Researcher: The target is an HPt domain-containing protein from unclassified Sulfurovum, possibly just one domain of it.

Target sequence: MQKLIDETEAKAYVFLKEFGFEEDEIVPIVAKGKRDLETTLKNLEQMLSRPEAYSHDQADSILHALKGLLAQMGNKEKAEETEALREHPDRQKMLAWLERSRL

Starting nanobody, numbered sequentially along the chain: EVQLVESGGGLVQAGGSLRLSCAASGRVHDLYALGWFRQAPGKERTFVARIFVYTDLAYYADSVKGRFTISRDNAKNTVYLQMNSLKPEDTAIYYCAADEDPWPLHPFEYWGQGTQVTVSS

Here is the predicted structure of the unmutated complex.
Amino acid sequence: MQKLIDETEAKAYVFLKEFGFEEDEIVPIVAKGKRDLETTLKNLEQMLSRPEAYSHDQADSILHALKGLLAQMGNKEKAEETEALREHPDRQKMLAWLERSRL
Amino acid sequence: EVQLVESGGGLVQAGGSLRLSCAASGRVHDLYALGWFRQAPGKERTFVARIFVYTDLAYYADSVKGRFTISRDNAKNTVYLQMNSLKPEDTAIYYCAADEDPWPLHPFEYWGQGTQVTVSS
């Protein structure tokens, strides 16, 4: 989680400046986006923690939110990875993705 | 499919205010962005404002920045455009738009039928 969060935070500052936002506008936007990303990743982790807790529909909703947060904060590559997980849903692949995002 | 229905248009004097609403229905859970465009008589449709669903990031055309505010109520699947300090050049049909792509410059995919705003001098 921390690797992805730190990467996305750094990309968001560059990305939002390119769209003409001022520094005082960017700071609170990135802070909110970072908190939402953290919460959404924790929700995914909890839903994936046990096979009996796994819900395809809930996983799809969480991945939709992750895609939105990542893309809108300028992390296009990671947003595309979450869409790929949505296209071919698999709990084990989602767990592997989440584990790579921690490192 | 997503359906968009605008409301709140009307006739207002220069310097006045209006609030437009757009109710979204159908497959609204797939949306990443909502926005407003306008088309003045004899002109092409132009961008007014955009809001993103997850970050709530709002983006405005230079001509309306500081006067118009886009907002949304996710519980009601509704987007609003608060229009202050209206000018005769703001006279147009205002269209609600929605998009299923989270990338900021992606073209809008869904459109409403429009609501007329007329600003008299």
């Amino acid at each position: 989680m921390q690797k992805l969060i730190d990467e996305t935070e750094a990309k968001a500052y560059v990305f939002l400046k390119e769209f003409g936002f001022e520094e005082d506008e960017i700071v609170p936007i990135v802070a909110k986006g970072k908190r939402d990303l953290e919460t959404t990743l924790k929700n995914l982790e909890q839903m994936l923690s046990r096979p009996e807790a796994y819900s395809h529909d809930q996983a799809d909703s969480i991945l939709h939110a992750l895609k939105g947060l990542l893309a809108q904060m300028g992390n296009k590559e990671k947003a595309e990875e979450t869409e790929a997980l949505r296209e071919h849903p698999d709990r084990q692949k989602m767990l592997a993705w989440l584990e790579r995002s921690r490192l | 499919e997503v359906q968009l229905v605008e409301s709140g248009g009307g006739l207002v004097q220069a310097g006045g205010s209006l609030r437009l609403s757009c109710a979204a229905s159908g497959r609204v859970h797939d949306l990443y962005a909502l926005g407003w465009f306008r088309q003045a008589p004899g002109k092409e449709r132009t961008f007014v404002a955009r809001i993103f669903v997850y970050t709530d990031l709002a983006y405005y055309a230079d001509s309306v920045k500081g006067r118009f505010t886009i907002s949304r109520d996710n519980a009601k699947n509704t987007v609003y455009l608060q229009m202050n300090s209206l000018k005769p050049e703001d006279t147009a049909i205002y269209y609600c738009a929605a998009d299923e792509d989270p990338w900021p410059l992606h073209p809008f995919e869904y459109w409403g039928q429009g609501t007329q705003v007329t600003v008299s001098s």

Modeller: All the structures and mutation effects here are inferred from computer predictions, not measured.

Researcher: What happens with glycine in place of Trp103, in the binder's CDR3?

Modeller: Predicted binding is weaker. The tryptophan lies against the target's Phe15, Ala71 and Lys76, whereas glycine keeps no steady contact. Removing the broad ring probably leaves that patch uncovered. The starting design remains the running best.

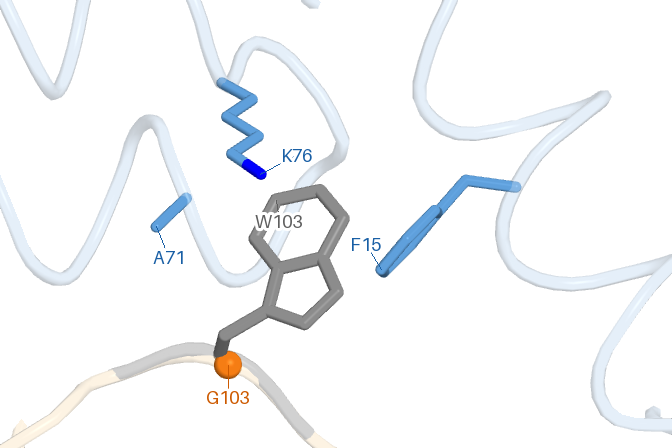
Glycine in place of Trp103 near Phe15, Ala71 and Lys76, with the old side chain gray, the new residue orange and target residues blue. Each close-up shows one of several predicted models, with close polar atoms joined by dashes; the text follows the consensus of the predictions, so the two can differ.

Researcher: What about lysine in place of Phe52, serine in place of Tyr54 and serine in place of Thr55, all in CDR2?

Modeller: This is expected to be a much weaker binder, with no reliable placement on the target. Originally, Phe52 touches the target's Gln72, Tyr54 hydrogen-bonds to His64 and covers Ala65, Gly68 and Leu69, and Thr55 meets Leu69 and hydrogen-bonds to Gln72. Serines probably cannot fill that space, though no mutation can be singled out.

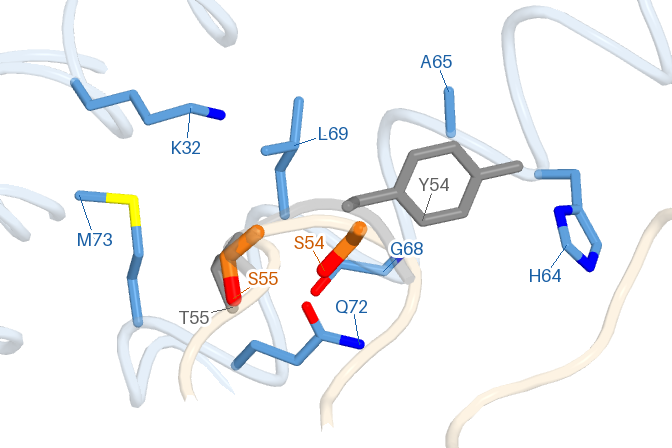
Serines in place of Tyr54 and Thr55, laid onto the earlier pose near target His64, Leu69 and Gln72.

Researcher: And phenylalanine in place of Leu31, glutamine in place of Tyr32, arginine in place of Phe52 and glycine in place of Tyr54?

Modeller: Predicted binding drops sharply, and the arrangement of the complex becomes uncertain. Tyr32, in CDR1, hydrogen-bonds to the target's His64 and rests against Lys67 and Gly68. Losing both tyrosines plausibly strips the cover from this helix, where small residues leave room for flat rings.

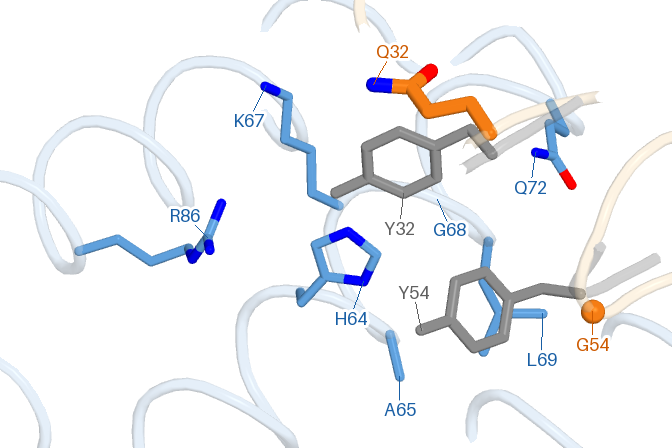
Glycine in place of Tyr54 and glutamine in place of Tyr32, laid onto the earlier pose near target His64, Lys67 and Gly68.

Researcher: Suppose we put proline in place of Leu31, phenylalanine in place of Tyr32, lysine in place of Tyr54 and alanine in place of Thr55.

Modeller: Binding is predicted to be far weaker, and no dependable pose emerges. Phenylalanine and alanine lack the hydroxyls available for bonding to the target's His64 and Gln72, lysine replaces a ring with a flexible charge, and proline restricts the backbone. Any of these could contribute.

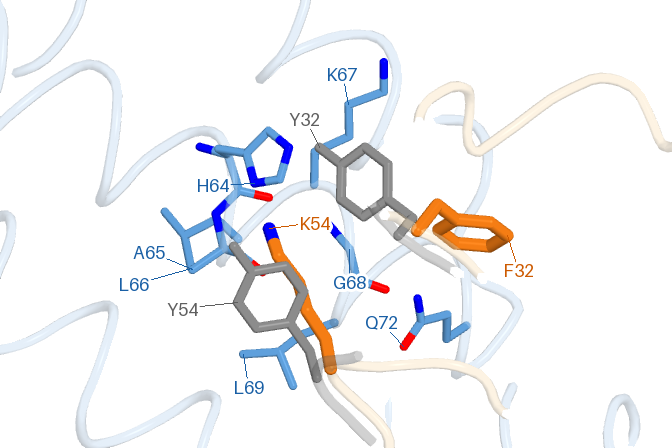
Lysine in place of Tyr54 and phenylalanine in place of Tyr32, laid onto the earlier pose near target His64, Gly68 and Leu69.

Researcher: How about arginine in place of His29, histidine in place of Tyr32 and tyrosine in place of Phe52?

Modeller: Predicted binding is stronger, making this the running best. His29 only grazes the target's His64, while the longer arginine hydrogen-bonds to Ser61 and the Asp57 backbone, and its own backbone bonds to His64. His32 keeps a bond to His64, and Tyr52 still touches Gln72.

Elsewhere, the binder's Asp30 gains a salt bridge to target Arg86, and Pro102 gains contact with Gly68 and a backbone bond to Gln72. Binder Thr55 loses its bonds to Gln72, and Asp56 its bridge to Lys32. Arginine's reach may help, but its effect isn't isolated.

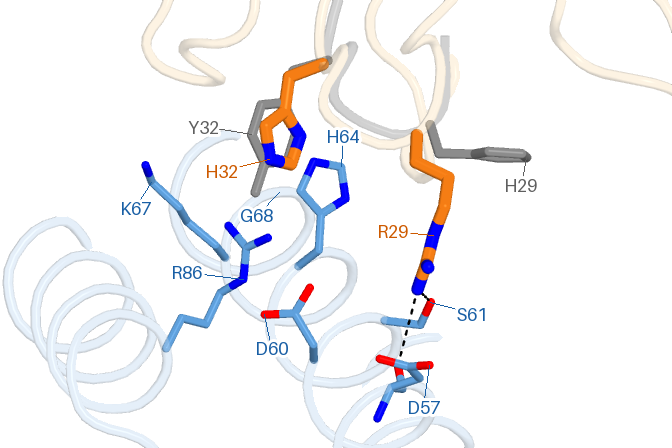
Histidine in place of Tyr32 and arginine in place of His29, near target Asp57, Ser61 and His64.

Researcher: From there, what does tyrosine in place of His32 do?

Modeller: Predicted binding is essentially unchanged. Tyrosine again reaches the target's Lys67 and Gly68, and binder Thr55 recovers its bonds to Gln72. However, binder Arg29 loses its bond to Asp57, and Pro102 its contacts with Gly68 and Gln72. These shifts may cancel out. His32 stays.

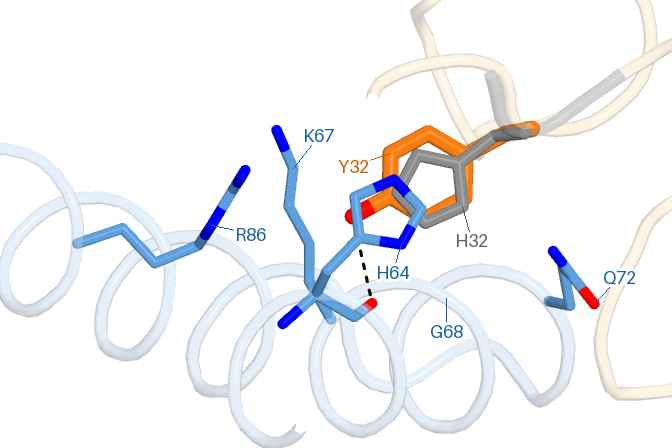
Tyrosine in place of His32, near target His64, Lys67 and Gly68.

Researcher: And glutamate in place of Leu31?

Modeller: That is expected to be a far weaker binder. Leucine merely brushes the target's His64, and glutamate makes no lasting contact. Yet binder Arg29 loses its bonds to Asp57 and Ser61, and Pro102 its bond to Gln72. Leu31 may therefore support the shape of CDR1 in a way a charged residue cannot.

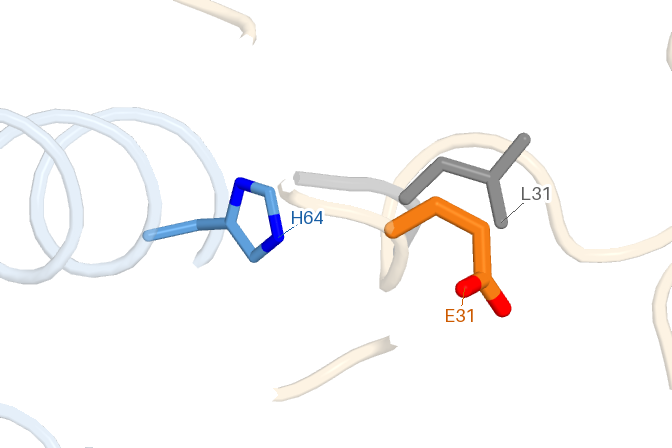
Glutamate in place of Leu31, near target His64.

Researcher: In CDR3, what about isoleucine in place of Pro102?

Modeller: Predicted binding is much weaker, with no trustworthy docking. The proline fits against the target's Lys67, Gly68 and Ala71, while its backbone bonds to Gln72. Isoleucine is also nonpolar, so what matters is probably proline's compact ring and the bend it imposes on the loop.

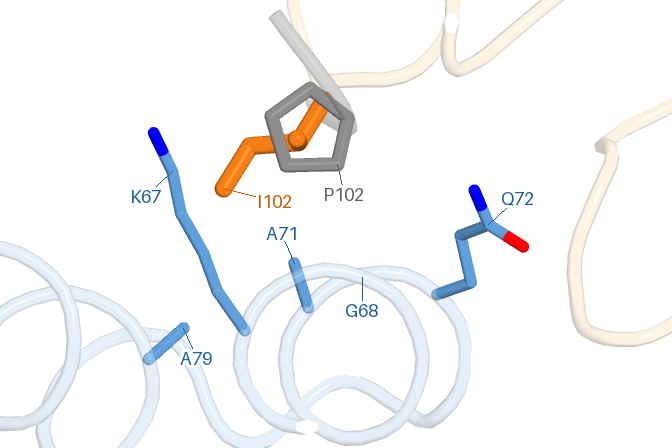
Isoleucine in place of Pro102, near target Lys67, Gly68, Ala71 and Gln72.

Researcher: What of threonine in place of Leu31, asparagine in place of Tyr59 and tyrosine in place of Pro102?

Modeller: The prediction is for far weaker binding, without a settled pose. This alters two positions already sensitive to single mutations. It also swaps a ring lying against the target's Phe19 and Phe21 for a small polar amide, probably a poor match for those oily surfaces.

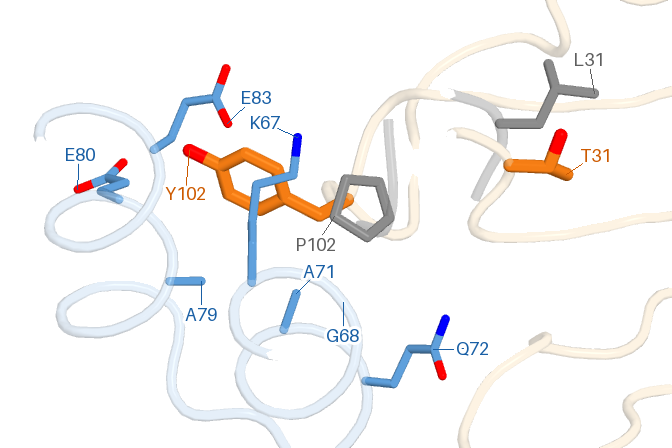
Tyrosine in place of Pro102 and threonine in place of Leu31, with target Lys67, Ala71 and Gln72.

Researcher: And glutamine in place of His32, histidine in place of Thr55 and histidine in place of Pro104?

Modeller: Expected binding falls steeply, and the binder's position is unresolved. In the running best, His32 bonds to the target's His64, Thr55 nestles against Leu69 and Gln72, and Pro104 touches Phe15 and Phe19. The histidines might crowd spaces suited to compact residues, but the effects can't be separated.

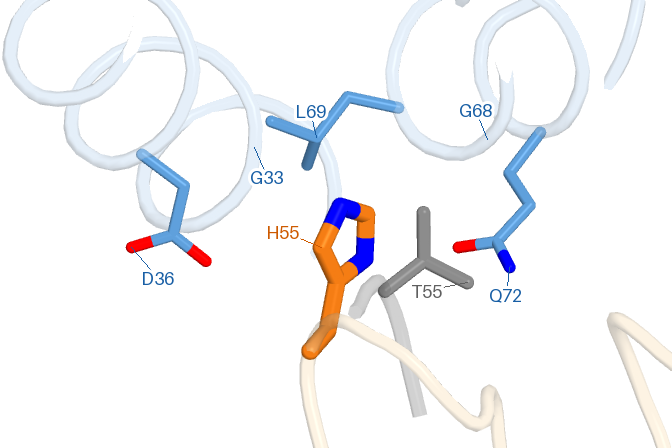
Histidine in place of Thr55, near target Gly68, Leu69 and Gln72.

Researcher: What about serine in place of Leu31, isoleucine in place of Leu57, valine in place of Tyr59 and methionine in place of Trp103?

Modeller: This variant is expected to bind far more weakly, and it has no convincing placement. Leu57 normally meets the target's Leu16, Phe21, Ile29 and Gln72, while Tyr59 and Trp103 cover nearby phenylalanines. Their replacements remain hydrophobic but may fit less well. Losing Leu31 could also account for the drop.

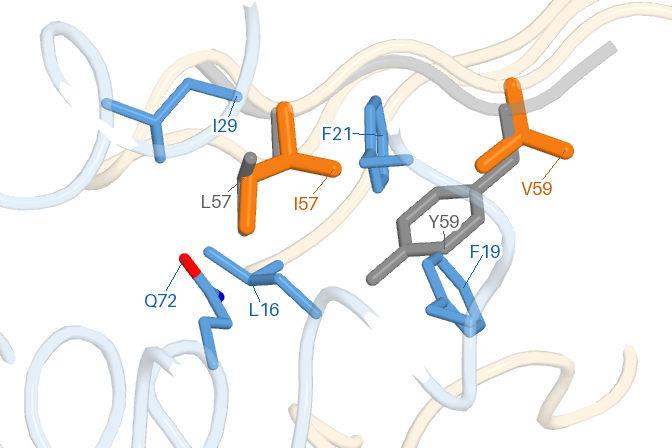
Isoleucine in place of Leu57 and valine in place of Tyr59, near target Leu16, Phe19, Phe21 and Ile29.

Researcher: How does it fare with tryptophan in place of Tyr54, serine in place of Thr55 and glycine in place of Leu105?

Modeller: Predicted binding is much weaker, and the pose is unreliable. Tryptophan lacks tyrosine's hydroxyl and may be too wide beside the target's His64 and Ala65. Serine drops a methyl group near Leu69, and glycine removes a side chain that touches Phe19. Which matters most is unclear.

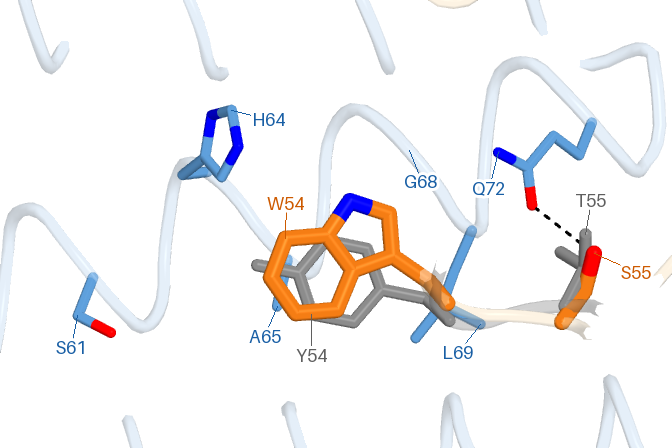
Tryptophan in place of Tyr54 and serine in place of Thr55, near target His64, Ala65 and Leu69.

Researcher: What does phenylalanine in place of Pro104 do?

Modeller: It is expected to be a weaker binder. The new ring keeps the target's Phe15 and Phe19 and adds Phe21. Binder Thr55 and Asp56 regain their links to Gln72 and Lys32, although Pro102 loses its bond to Gln72. These mostly added contacts don't explain the decline; perhaps the loop needs proline's stiffness.

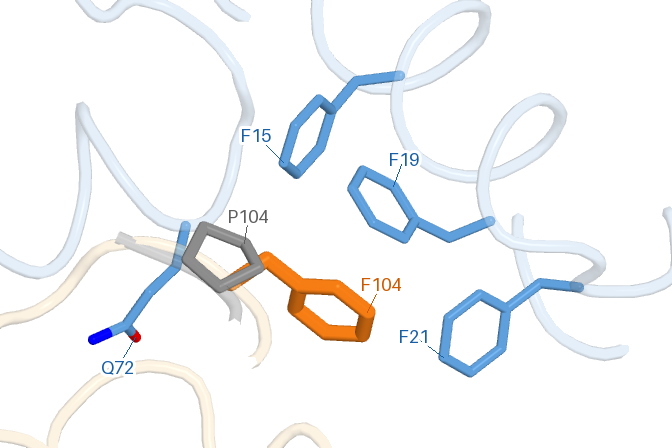
Phenylalanine in place of Pro104, near target Phe15, Phe19 and Phe21.

Researcher: And glutamate in place of Asp56, in CDR2?

Modeller: Binding is predicted to be stronger, so this becomes the running best. Neither acid holds a steady contact with the target. Binder Thr55 regains its bonds to Gln72 while Pro102 loses its own, but that exchange also occurs in variants that don't improve. The longer acid might respond better to the target's positive Lys32, though the contacts don't establish this.

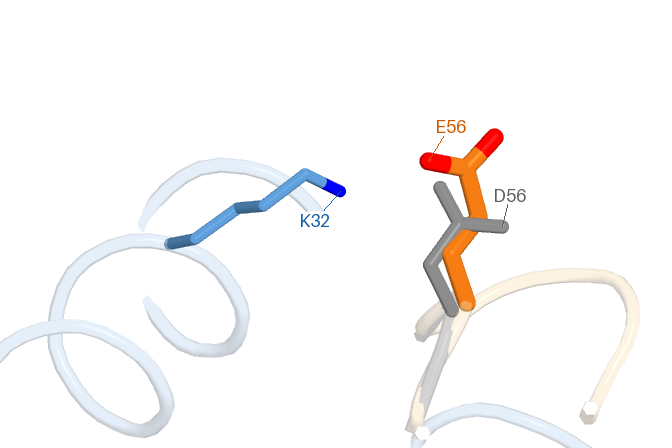
Glutamate in place of Asp56, near target Lys32.

Researcher: With Glu56 present, what about tyrosine in place of His32?

Modeller: Here predicted binding is weaker. Tyrosine again adds the target's Lys67 and Gly68, while binder Tyr54 gains a backbone bond to Lys32 and Leu57 touches Leu16. Meanwhile, binder Arg29 loses a salt bridge it has with Asp60 in the running best, and Pro102 leaves Gly68. Those losses may outweigh the gains, so this mutation's effect seems to depend on its surroundings.

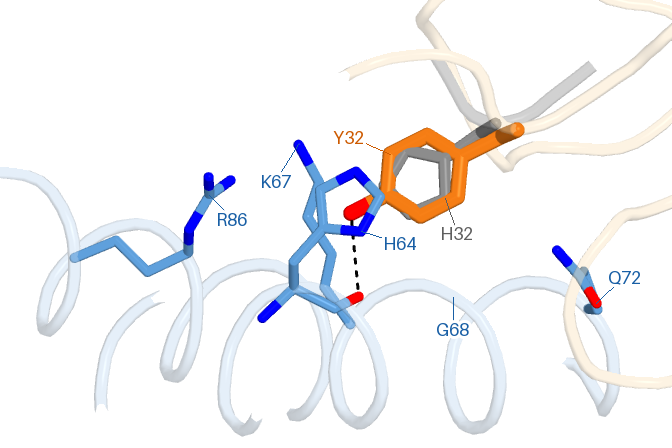
Tyrosine in place of His32, beside target His64, Lys67, Gly68 and Gln72.

Researcher: What about tyrosine in place of His32, phenylalanine in place of Tyr52, tryptophan in place of Leu57 and leucine in place of Tyr59?

Modeller: This is expected to be a stronger binder, and all four mutations enter the running best. Where Leu57 touches the target's Phe21 and Ile29, tryptophan also reaches Leu16 and Phe19 and hydrogen-bonds to the Gln72 backbone. Leu59 retains Phe19 and Phe21, Phe52 retains Gln72, and Tyr32 spans His64, Lys67 and Gly68 and bonds to Gln72.

Binder Glu56 now forms a salt bridge with target Lys32, and Tyr54 a backbone bond to it. Binder Asp30 loses its bridge to Arg86, Thr55 its backbone bond to Gln72, and Pro102 its contact with Gly68. Tryptophan may fill the hydrophobic patch better, with leucine making room. Tyr32 alone lowers predicted binding, so the gain seems to need the others.

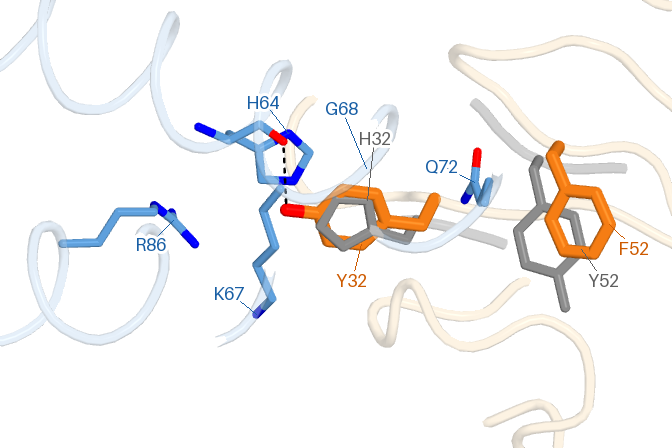
Tyrosine in place of His32 and phenylalanine in place of Tyr52, near target His64, Gly68 and Gln72.

Researcher: From that design, what about tyrosine in place of Phe52, isoleucine in place of Ala58 and isoleucine in place of Leu105?

Modeller: Predicted binding is far weaker. Tyr52 still meets the target's Gln72 and Ile105 still meets Phe19, while Ile58 loses alanine's faint contact with Phe21. Binder Thr55 slips from Leu69, Trp57 loses its bond to Gln72, and Leu59 leaves Phe19. This suggests CDR2 shifts, though the responsible mutation is uncertain.

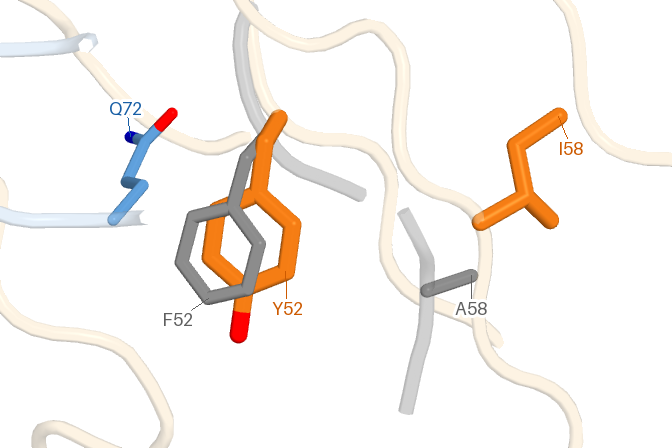
Tyrosine in place of Phe52 and isoleucine in place of Ala58, near target Gln72.

Researcher: And alanine in place of Leu31, tyrosine in place of Phe52, serine in place of Glu56 and phenylalanine in place of Leu59?

Modeller: Much weaker binding is expected. Ser56 cannot keep the salt bridge to the target's Lys32, and Phe59 touches Phe21 but misses Phe19. Binder Tyr54 loses its bond to Lys32, and Thr55 its contact with Leu69 and bond to Gln72. Trp57 gains contact with Gln72 and Met73, apparently too little to compensate. Ala31 and Tyr52 keep similar contacts but could still contribute.

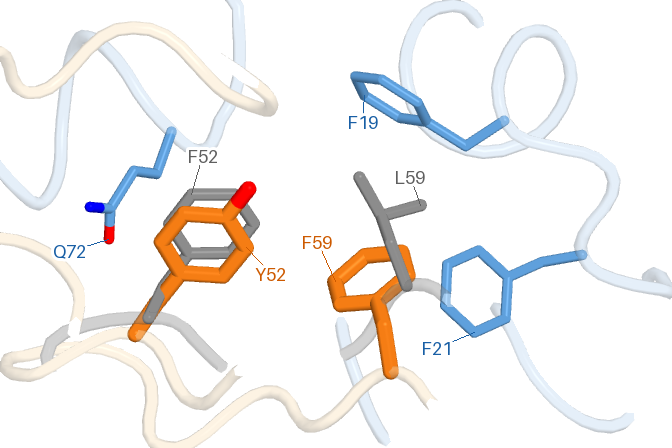
Phenylalanine in place of Leu59 and tyrosine in place of Phe52, near target Phe19, Phe21 and Gln72.

Researcher: What does leucine in place of Ala58 do?

Modeller: Predicted binding weakens greatly. Both residues only skim the target's Phe21, and binder Pro102 loses its backbone bond to Gln72. That hardly explains so large an effect. Since isoleucine here also belongs to a poorly faring variant, extra bulk may disturb the binder's own structure.

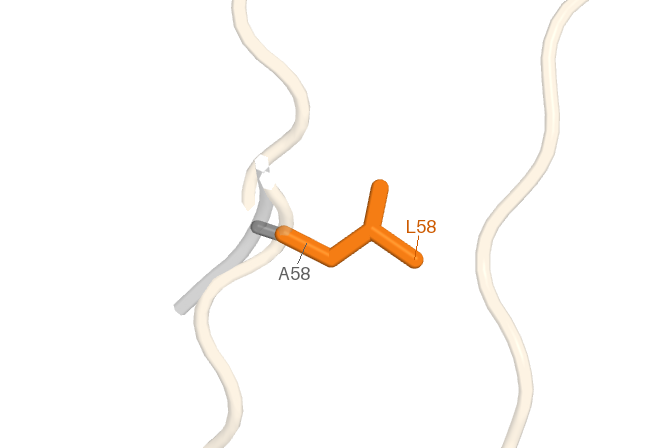
Leucine in place of Ala58, with no target residue close enough to be drawn.

Researcher: Which design is best overall?

Modeller: The one with arginine in place of His29, glutamate in place of Asp56, tryptophan in place of Leu57 and leucine in place of Tyr59, with Tyr32 and Phe52 restored. Its interface is confidently modelled, and predicted binding is far stronger than at the start.

Final sequence: EVQLVESGGGLVQAGGSLRLSCAASGRVRDLYALGWFRQAPGKERTFVARIFVYTEWALYADSVKGRFTISRDNAKNTVYLQMNSLKPEDTAIYYCAADEDPWPLHPFEYWGQGTQVTVSS

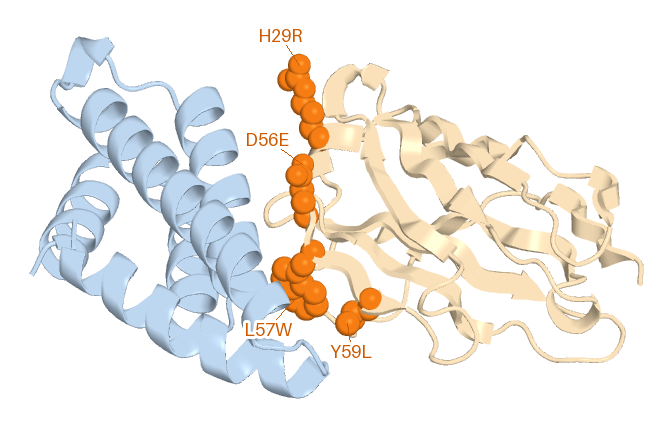
The whole final complex, with the target pale blue, the binder pale orange and side chains that differ from the start as orange spheres.

Researcher: What does this target want from a binder?

Modeller: The predictions favor close cover of the target helix from His64 to Gln72. That means hydrogen-bonding rings at binder positions 32 and 54, an aromatic at 52, and compact Thr55 and Pro102. For the target's hydrophobic patch of Phe15, Leu16, Phe19, Phe21 and Ile29, they favor Trp57 paired with Leu59, alongside Pro104 and Leu105. Trp103 supplies a broad ring over target Ala71 and Lys76. At the edges, they favor Glu56 opposite target Lys32, and Arg29, though arginine's own contribution is unproven.

They disfavor removing the Trp103 ring, replacing Pro102 or Pro104, and stripping aromatics from the helix. They also argue against a charge at Leu31 or bulk at Ala58, even though both residues scarcely meet the target.